Designing a nanobody against a bacterial toxin

The binder covers a surface of the toxin where hydrophobic and aromatic strand residues lie beside helices bearing both charged and nonpolar side chains. All structures and binding effects here are predictions from computer-generated interfaces, not measurements.

Target: MLFVESHHFTKTLLDHLTDEEYRGLQERLISTPTAGDVMPGCGGLRKIRHGDPRRGKGRRGGIRIIYLYLPEPHWLFLLDLYGKDEQDDLTPQEKRILARLAGQIKDEVRTRLIKRTR

Starting nanobody: DVQLVESGGGLVQAGGSLGLSCAASGTFFRVNDMGWYRQAPGKQREMVATSNVDGVAEYADSAKGRFTISRDNAKNTVYLQMNSLKPEDTAVYYCNYQGITDSDEILHYWGQGTQVTVSS

Modelled complex:
């Protein structure tokens, strides 16, 4: 399985997860890529909870990770993350932006897979 | 299925040298910048060196004059030659590929990291 990070995810990751916690997230997703709940109407995006809420920041609840899993070619796209203390859910605008990115990724991967298998 | 293969990490004495490599295969997106980042215990991940498609390199101040990045675009492989190593260079080193979609979205591909340990 390949993990691919959006630019936004890469820039914000270290503010929310330690390296150990991120490896734990990756191990969970390798074991069960569909562990996150499907976000309705968002192009196949999933949301998963992760992280220890007692990581010395005084936060309640863990971190929410928004991702797209493509079973072919076994790629997992980490698109966004946020703490529950920052927001309860993504805004409709944030969901539209992420869903658009997910659609672009799916279309481009599908097109390239067709070219590779010819 | 594995897209990034890192090699070259290990244990080395201070003043020594070590070469890292990272090869990517099966990438679907146009590869732009390639680079090396590192994370020492208790520190944030930091850039060490990057190389654009034309081979123009950028270095962190801590790496200038000691480290050399290079890339082989035909093999999608990035290299980091590290000379005059210091205990402060001890870290997990990650390769990073910047992929660009047809709509100019930037994606980051990361290796699993390789441990570099510099003993006194």
């Amino acid at each position: 399985m390949l993990f691919v990070e959006s630019h936004h995810f890469t820039k914000t990751l270290l503010d929310h997860l330690t390296d150990e916690e991120y490896r734990g997230l990756q191990e969970r997703l390798i074991s069960t890529p569909t562990a996150g709940d499907v976000m309705p109407g968002c192009g196949g995006l999933r949301k998963i909870r992760h992280g220890d809420p007692r990581r010395g920041k005084g936060r309640r609840g863990g971190i929410r990770i928004i991702y797209l899993y493509l079973p072919e070619p076994h790629w997992l796209f980490l698109l966004d993350l946020y703490g529950k203390d920052e927001q309860d859910d993504l805004t409709p605008q944030e969901k539209r932006i992420l869903a658009r990115l997910a659609g672009q990724i799916k279309d481009e991967v599908r097109t390239r897979l067709i070219k590779r298998t010819r | 299925d594995v897209q990034l293969v890192e090699s070259g990490g290990g244990l080395v004495q201070a003043g020594g040298s070590l070469g890292l490599s990272c090869a990517a295969s099966g990438t679907f997106f146009r590869v732009n910048d390639m680079g090396w980042y590192r994370q020492a215990p208790g520190k944030q991940r930091e850039m060490v060196a990057t190389s654009n498609v034309d081979g123009v390199a950028e270095y962190a101040d801590s790496a200038k004059g000691r480290f050399t990045i290079s890339r082989d675009n035909a093999k999608n492989t990035v290299y980091l030659q590290m000379n005059s190593l210091k205990p402060e260079d001890t870290a997990v080193y990650y390769c990073n590929y910047q992929g660009i979609t047809d709509s100019d979205e930037i994606l980051h591909y990361w290796g699993q990291g390789t441990q570099v340990t510099v003993s006194s």

Numbering is sequential along each chain, not an antibody scheme. Mutations are always in the binder, and each design is compared with the baseline, the best design so far, initially the starting nanobody.

Problem 1. Can R30S with V31I be regarded as beneficial for predicted engagement of the target? Solution: No, it is detrimental. Neither CDR1 residue has a steady target contact in the baseline, yet the variant has no reliable pose. The contacts do not explain this.

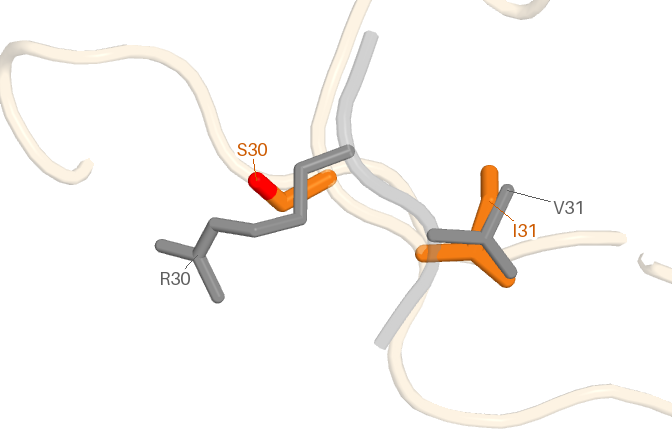
R30S and V31I, with old side chains gray and new ones orange; target residues, blue in these close-ups, are too distant to appear. Only one of the repeated predictions is pictured each time, with dashes for its possible hydrogen bonds; the description keeps to bonds found in a majority of the models.

Problem 2. Does the T101G, S103Y, I106R variant gain or lose predicted affinity? Solution: It loses affinity, and its placement is uncertain. In the baseline's CDR3, Thr101 grazes target Glu108, Ser103 hydrogen-bonds to target Gln104, and Ile106 packs against target His7 while pairing with its backbone. The larger tyrosine and arginine may fit poorly, or glycine may loosen the loop.

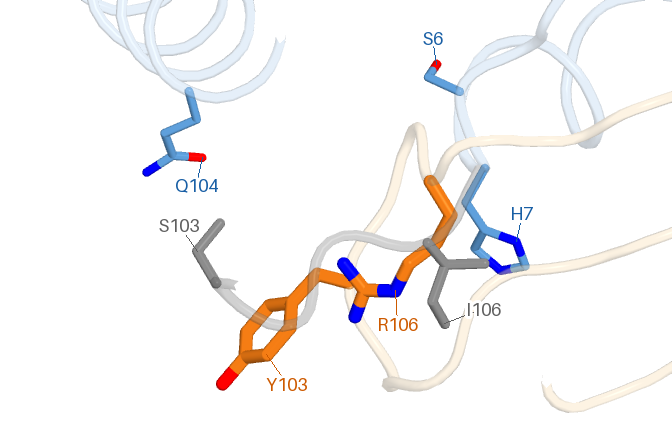
I106R and S103Y overlaid on the baseline pose, near target Ser6, His7 and Gln104.

Problem 3. Hypothetically, would F28L, F29D and H108E make modelled binding worse or better? Solution: Worse, with no dependable pose. CDR1's Phe28 and Phe29 both lie against target Trp75, and Phe29 also covers target Phe77 and Val109, an unlikely home for aspartate. CDR3's His108 pairs with the backbone of target Glu5, hydrogen-bonds to target His7 and touches target Thr10.

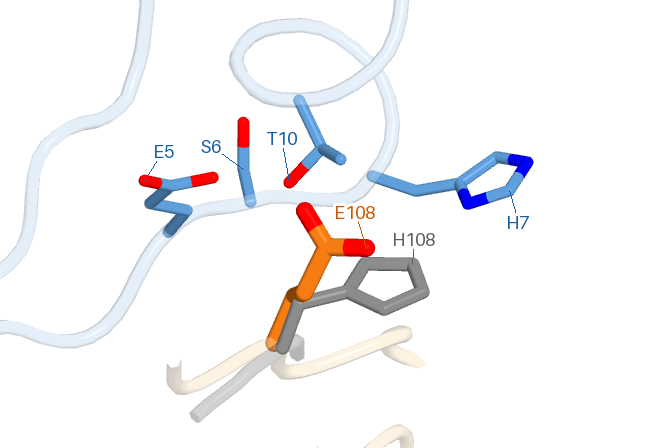
H108E overlaid on the baseline pose, near target Glu5, His7 and Thr10.

Problem 4. Are F28L and H108E, without F29D, predicted to benefit engagement? Solution: No, they are detrimental. Keeping Phe29 does not restore a credible pose. Leucine may cover less of Phe28's patch, formed by target Pro73, Trp75, Arg112, Leu113 and Arg116, while the new glutamate may repel target Glu5.

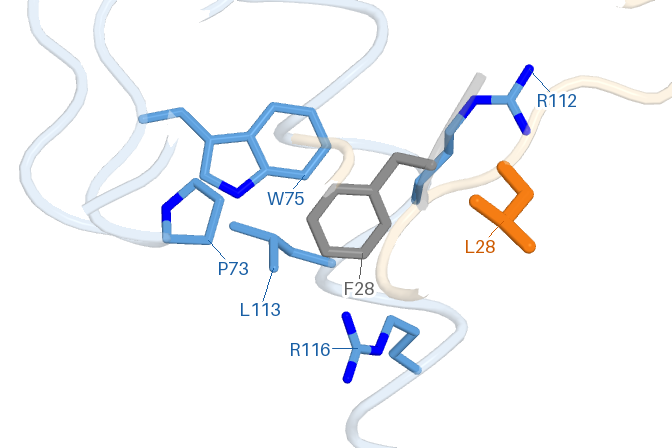
F28L overlaid on the baseline pose, near target Pro73, Trp75 and Arg112.

Problem 5. Is the F28E, D102Y, H108N variant expected to gain or lose affinity? Solution: It loses affinity, and no pose is convincing. CDR3's Asp102 makes a backbone hydrogen bond to target Glu108 despite their like charges. Any relief from tyrosine is probably outweighed by other costs, such as losing the rings of Phe28 and His108.

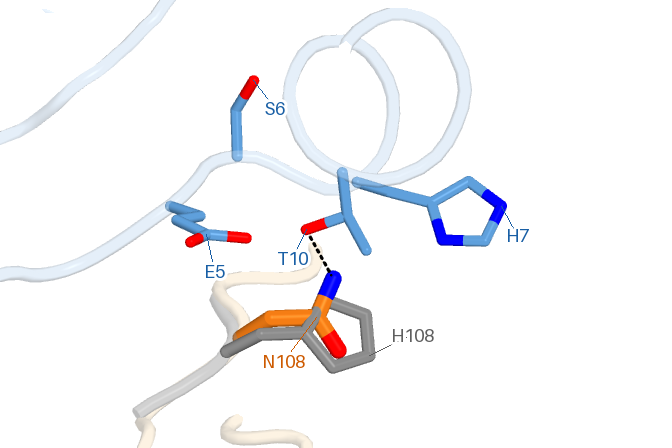
H108N beside target Glu5, His7 and Thr10.

Problem 6. Would F28L with Y109N make predicted binding worse or better? Solution: Worse, with the pose unresolved. CDR3's Tyr109 rests on target Leu2, Val4 and Trp75, a hydrophobic surface that small, polar asparagine probably covers poorly. Its effect cannot be separated from that of F28L.

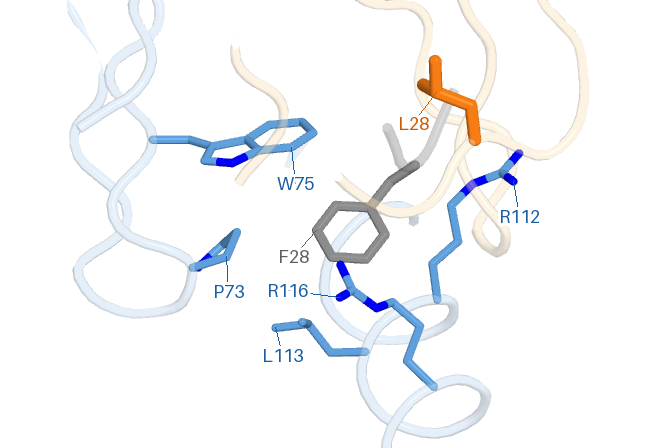
F28L overlaid on the baseline pose, near target Trp75, Leu113 and Arg116.

Problem 7. Can F28Y, F29Y and D102Y be regarded as beneficial for modelled engagement? Solution: No, they are detrimental, and no trustworthy pose emerges. Both CDR1 rings survive, but their added hydroxyls may be awkward to bury around target Trp75 and Phe77. Tyrosine at binder position 102 could also be responsible.

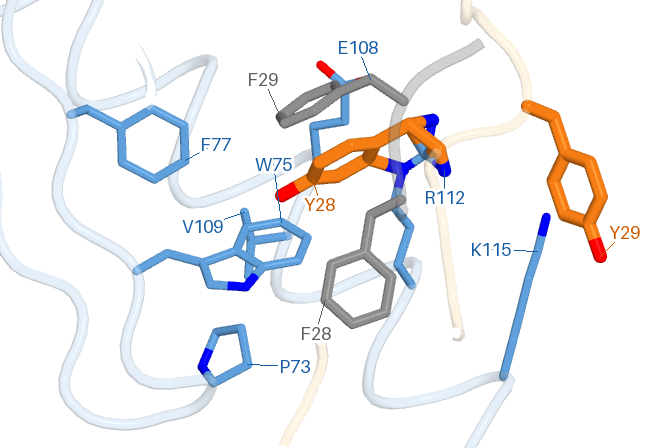
F28Y and F29Y near target Trp75, Phe77 and Val109.

Problem 8. Tell me whether the D102R, L107W variant gains or loses computed affinity. Solution: It loses affinity and cannot be placed reliably. Arginine could in principle attract target Glu108. However, CDR3's Leu107 nestles against target Val4, Ser6 and Phe77, where tryptophan may be too bulky.

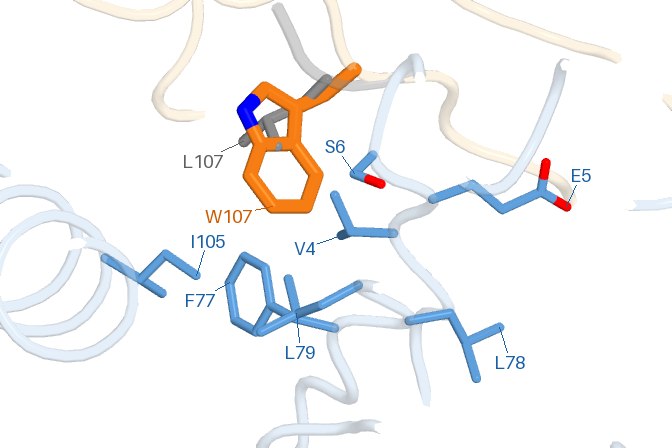
L107W near target Val4, Ser6 and Phe77.

Problem 9. Hypothetically, would T27Q, D33A and E105V make predicted binding worse or better? Solution: Far better, and this design becomes the baseline. In CDR1, Gln27 brushes target Arg116 where threonine had no steady contact, and position 33 makes none before or after. In CDR3, Val105 keeps glutamate's contact with target Leu101 and adds target Gln104.

Binder Phe28 gains packing on target Val109, and binder Thr101 on target Glu108. Meanwhile, binder Ser103 loses its hydrogen bond, and binder Arg30 nears the like-charged target Arg112. These modest changes hardly explain so large a gain, and no single mutation can take the credit.

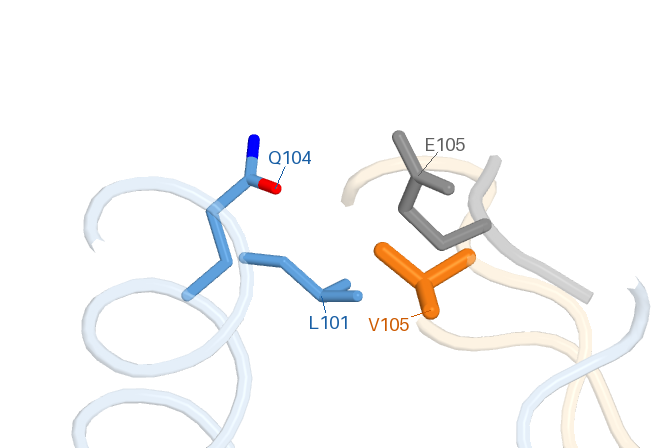
E105V beside target Leu101 and Gln104.

Problem 10. Are F29Y and I106R beneficial for predicted engagement? Solution: No, they are strongly detrimental. The binder adopts a different pose, in which Tyr29 has no steady contact, whereas Phe29 touched target Trp75, Phe77 and Glu108. Binder Arg106 forms a salt bridge with target Glu5 and pairs with its backbone instead of that of target His7. The new bridge apparently cannot repay the lost fit.

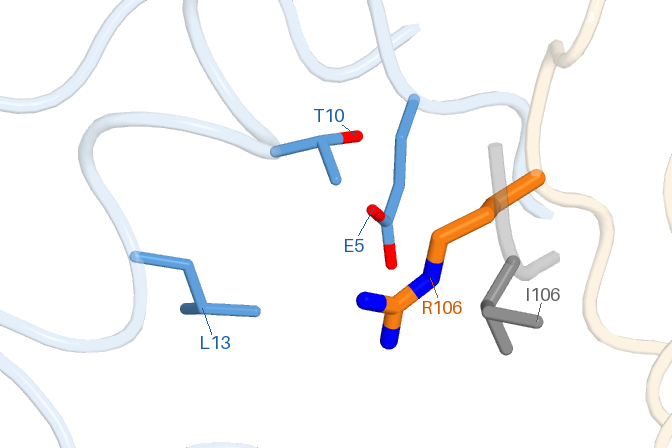
I106R near target Glu5, Thr10 and Leu13, with the old binder overlaid on the new pose.

Problem 11. Does the D102R, I106D variant gain or lose predicted affinity? Solution: It loses a great deal, and its pose is uncertain. In this baseline, binder Asp102 forms a salt bridge with target Arg112, which arginine would probably repel. Aspartate also offers less packing surface to target His7 than Ile106 does.

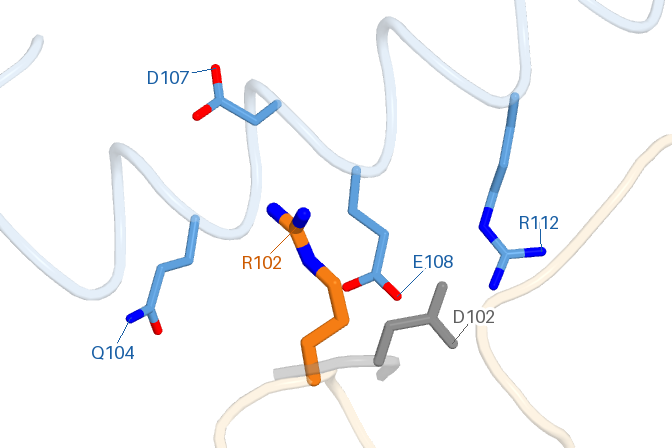
D102R near target Asp107, Glu108 and Arg112.

Problem 12. Would G26E, D102I and S103T make modelled binding worse or better? Solution: Far worse. CDR1's Glu26 forms a salt bridge with target Arg116, which glycine only grazed, and binder Thr103 adds a hydrogen bond to target Gln104. Binder Ile102 keeps the backbone bond to target Glu108 without the charge conflict, but forfeits the bridge to target Arg112.

Elsewhere, binder Val2 leaves target Leu2, Phe28 leaves target Arg116, and the backbone bond to target Arg112 passes from Phe28 to Gln27. With gains and losses so mixed, the contacts leave the size of the drop unexplained.

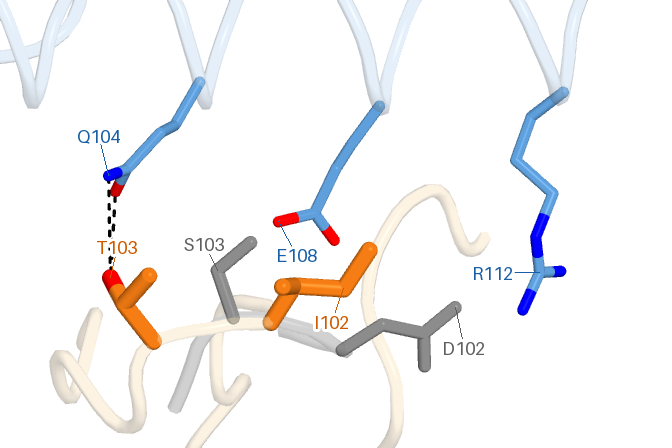
D102I and S103T near target Gln104, Glu108 and Arg112.

Problem 13. Can F28I with H108E be regarded as beneficial for computed engagement? Solution: No, it is strongly detrimental, leaving no credible pose. Branched isoleucine may not reproduce Phe28's broad contact with target Trp75, Val109 and Leu113, and glutamate again puts an acid near target Glu5.

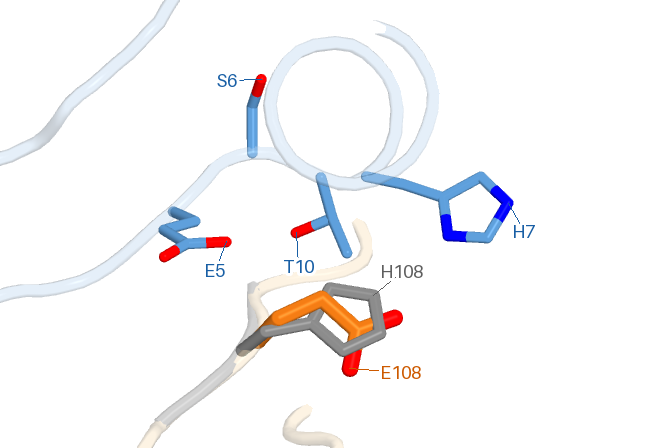
H108E beside target Glu5, His7 and Thr10.

Problem 14. Is the G26Q, F29N, V105F variant expected to gain or lose affinity? Solution: It loses heavily, and the pose shifts. Binder Gln26, like glycine, only skims target Arg116, while binder Phe105 keeps target Leu101 but loses Gln104. Asn29 makes no steady contact, Phe28 leaves target Trp75 and Val109, and binder Val2 leaves target Leu2. Lost aromatic packing is a plausible cause.

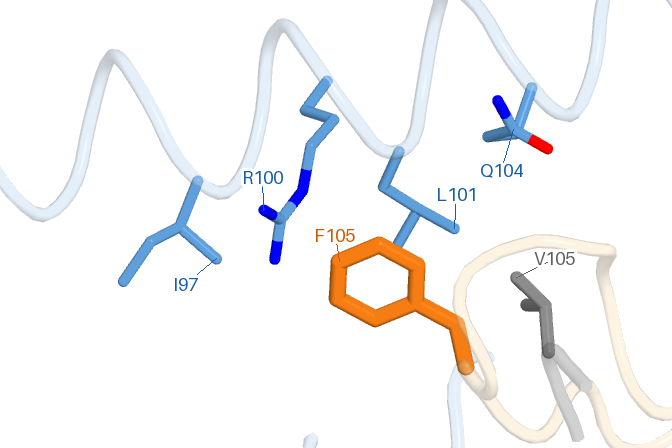
V105F near target Arg100, Leu101 and Gln104.

Problem 15. Hypothetically, would S103G with H108E make predicted binding worse or better? Solution: Far worse, with no dependable pose. Glycine removes the side chain resting on target Gln104 and may make CDR3 more flexible. H108E falters even with CDR1 untouched, which adds to the suspicion against it without isolating it.

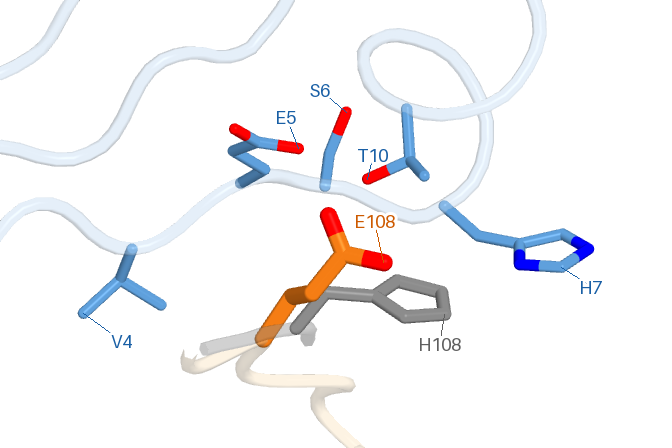
H108E overlaid on the baseline pose, near target Glu5, Ser6 and His7.

Problem 16. Are Q27S, I106T and H108D predicted to benefit engagement? Solution: No, they are strongly detrimental, and the pose is unresolved. Gln27 had only a slight contact with target Arg116 to lose. Ile106 and His108 pair with the backbone of target His7 and Glu5, so smaller replacements, one acidic, may unsettle that pairing.

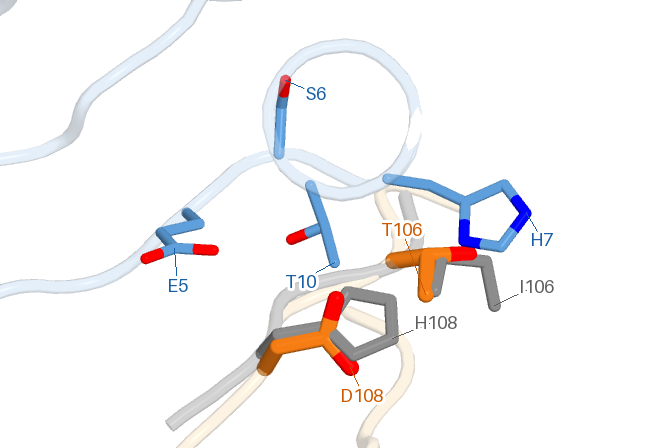
H108D and I106T overlaid on the baseline pose, near target Glu5, His7 and Thr10.

Problem 17. Tell me whether the T101I, V105E variant gains or loses predicted affinity. Solution: It gains affinity and becomes the baseline. Binder Ile101 packs on target Gln104, whereas threonine touched target Glu108. The restored binder Glu105 keeps target Leu101 but not Gln104, so isoleucine may take over valine's role there. Phe29 gains target Val109 and Leu107 gains target Ser6, although Phe28 loses packing on target Val109, Arg112 and Arg116. Neither mutation is tested alone.

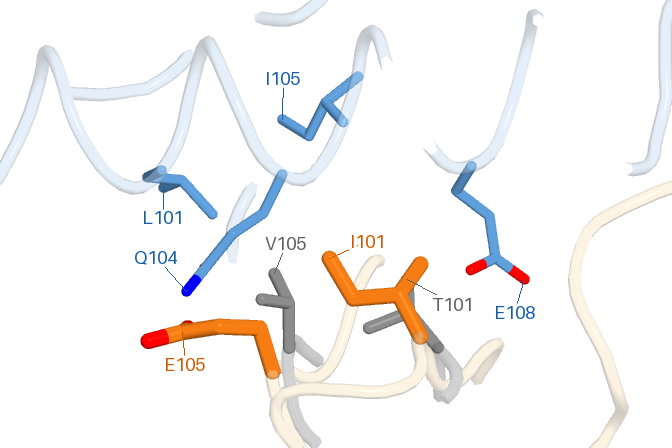
V105E and T101I near target Leu101, Gln104 and Glu108.

The best design overall carries T27Q, D33A and T101I. It has a confidently modelled interface and is predicted to bind far better than the start.

Final nanobody: DVQLVESGGGLVQAGGSLGLSCAASGQFFRVNAMGWYRQAPGKQREMVATSNVDGVAEYADSAKGRFTISRDNAKNTVYLQMNSLKPEDTAVYYCNYQGIIDSDEILHYWGQGTQVTVSS

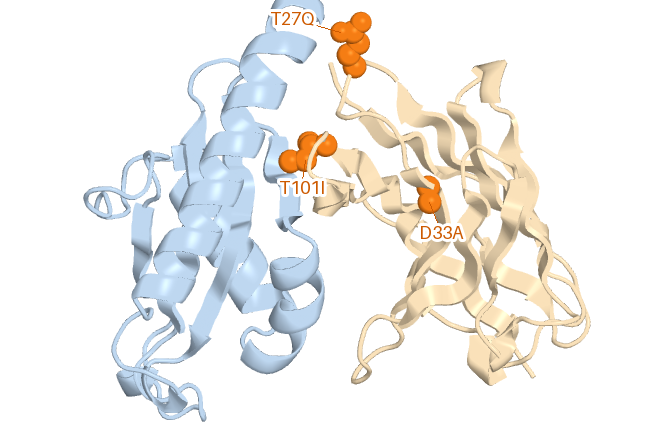
The final complex, with the target pale blue, the binder pale orange and side chains that differ from the start as orange spheres.

The predictions favor keeping Phe28 and Phe29 against the target's hydrophobic patch around Trp75 and Phe77. They also favor an intact CDR3 edge: Ile106 and His108 pair with the backbone of target His7 and Glu5, Leu107 and Tyr109 cover target Val4 and Leu2, and the adjoining framework Trp110 hydrogen-bonds to target Glu5. Along the helix bearing target Leu101 and Gln104, they favor a branched nonpolar side chain at binder position 101 or 105, with Ser103 retained.

They disfavor designs that replace either phenylalanine, even with tyrosine, put an acid at binder position 108 or a charge at 106, or add bulk at 107. New salt bridges are no guarantee of improvement, and every design that replaces Asp102 fares worse despite the nearby like charge of target Glu108. Because mutations always come in groups, these single-position preferences remain inferences.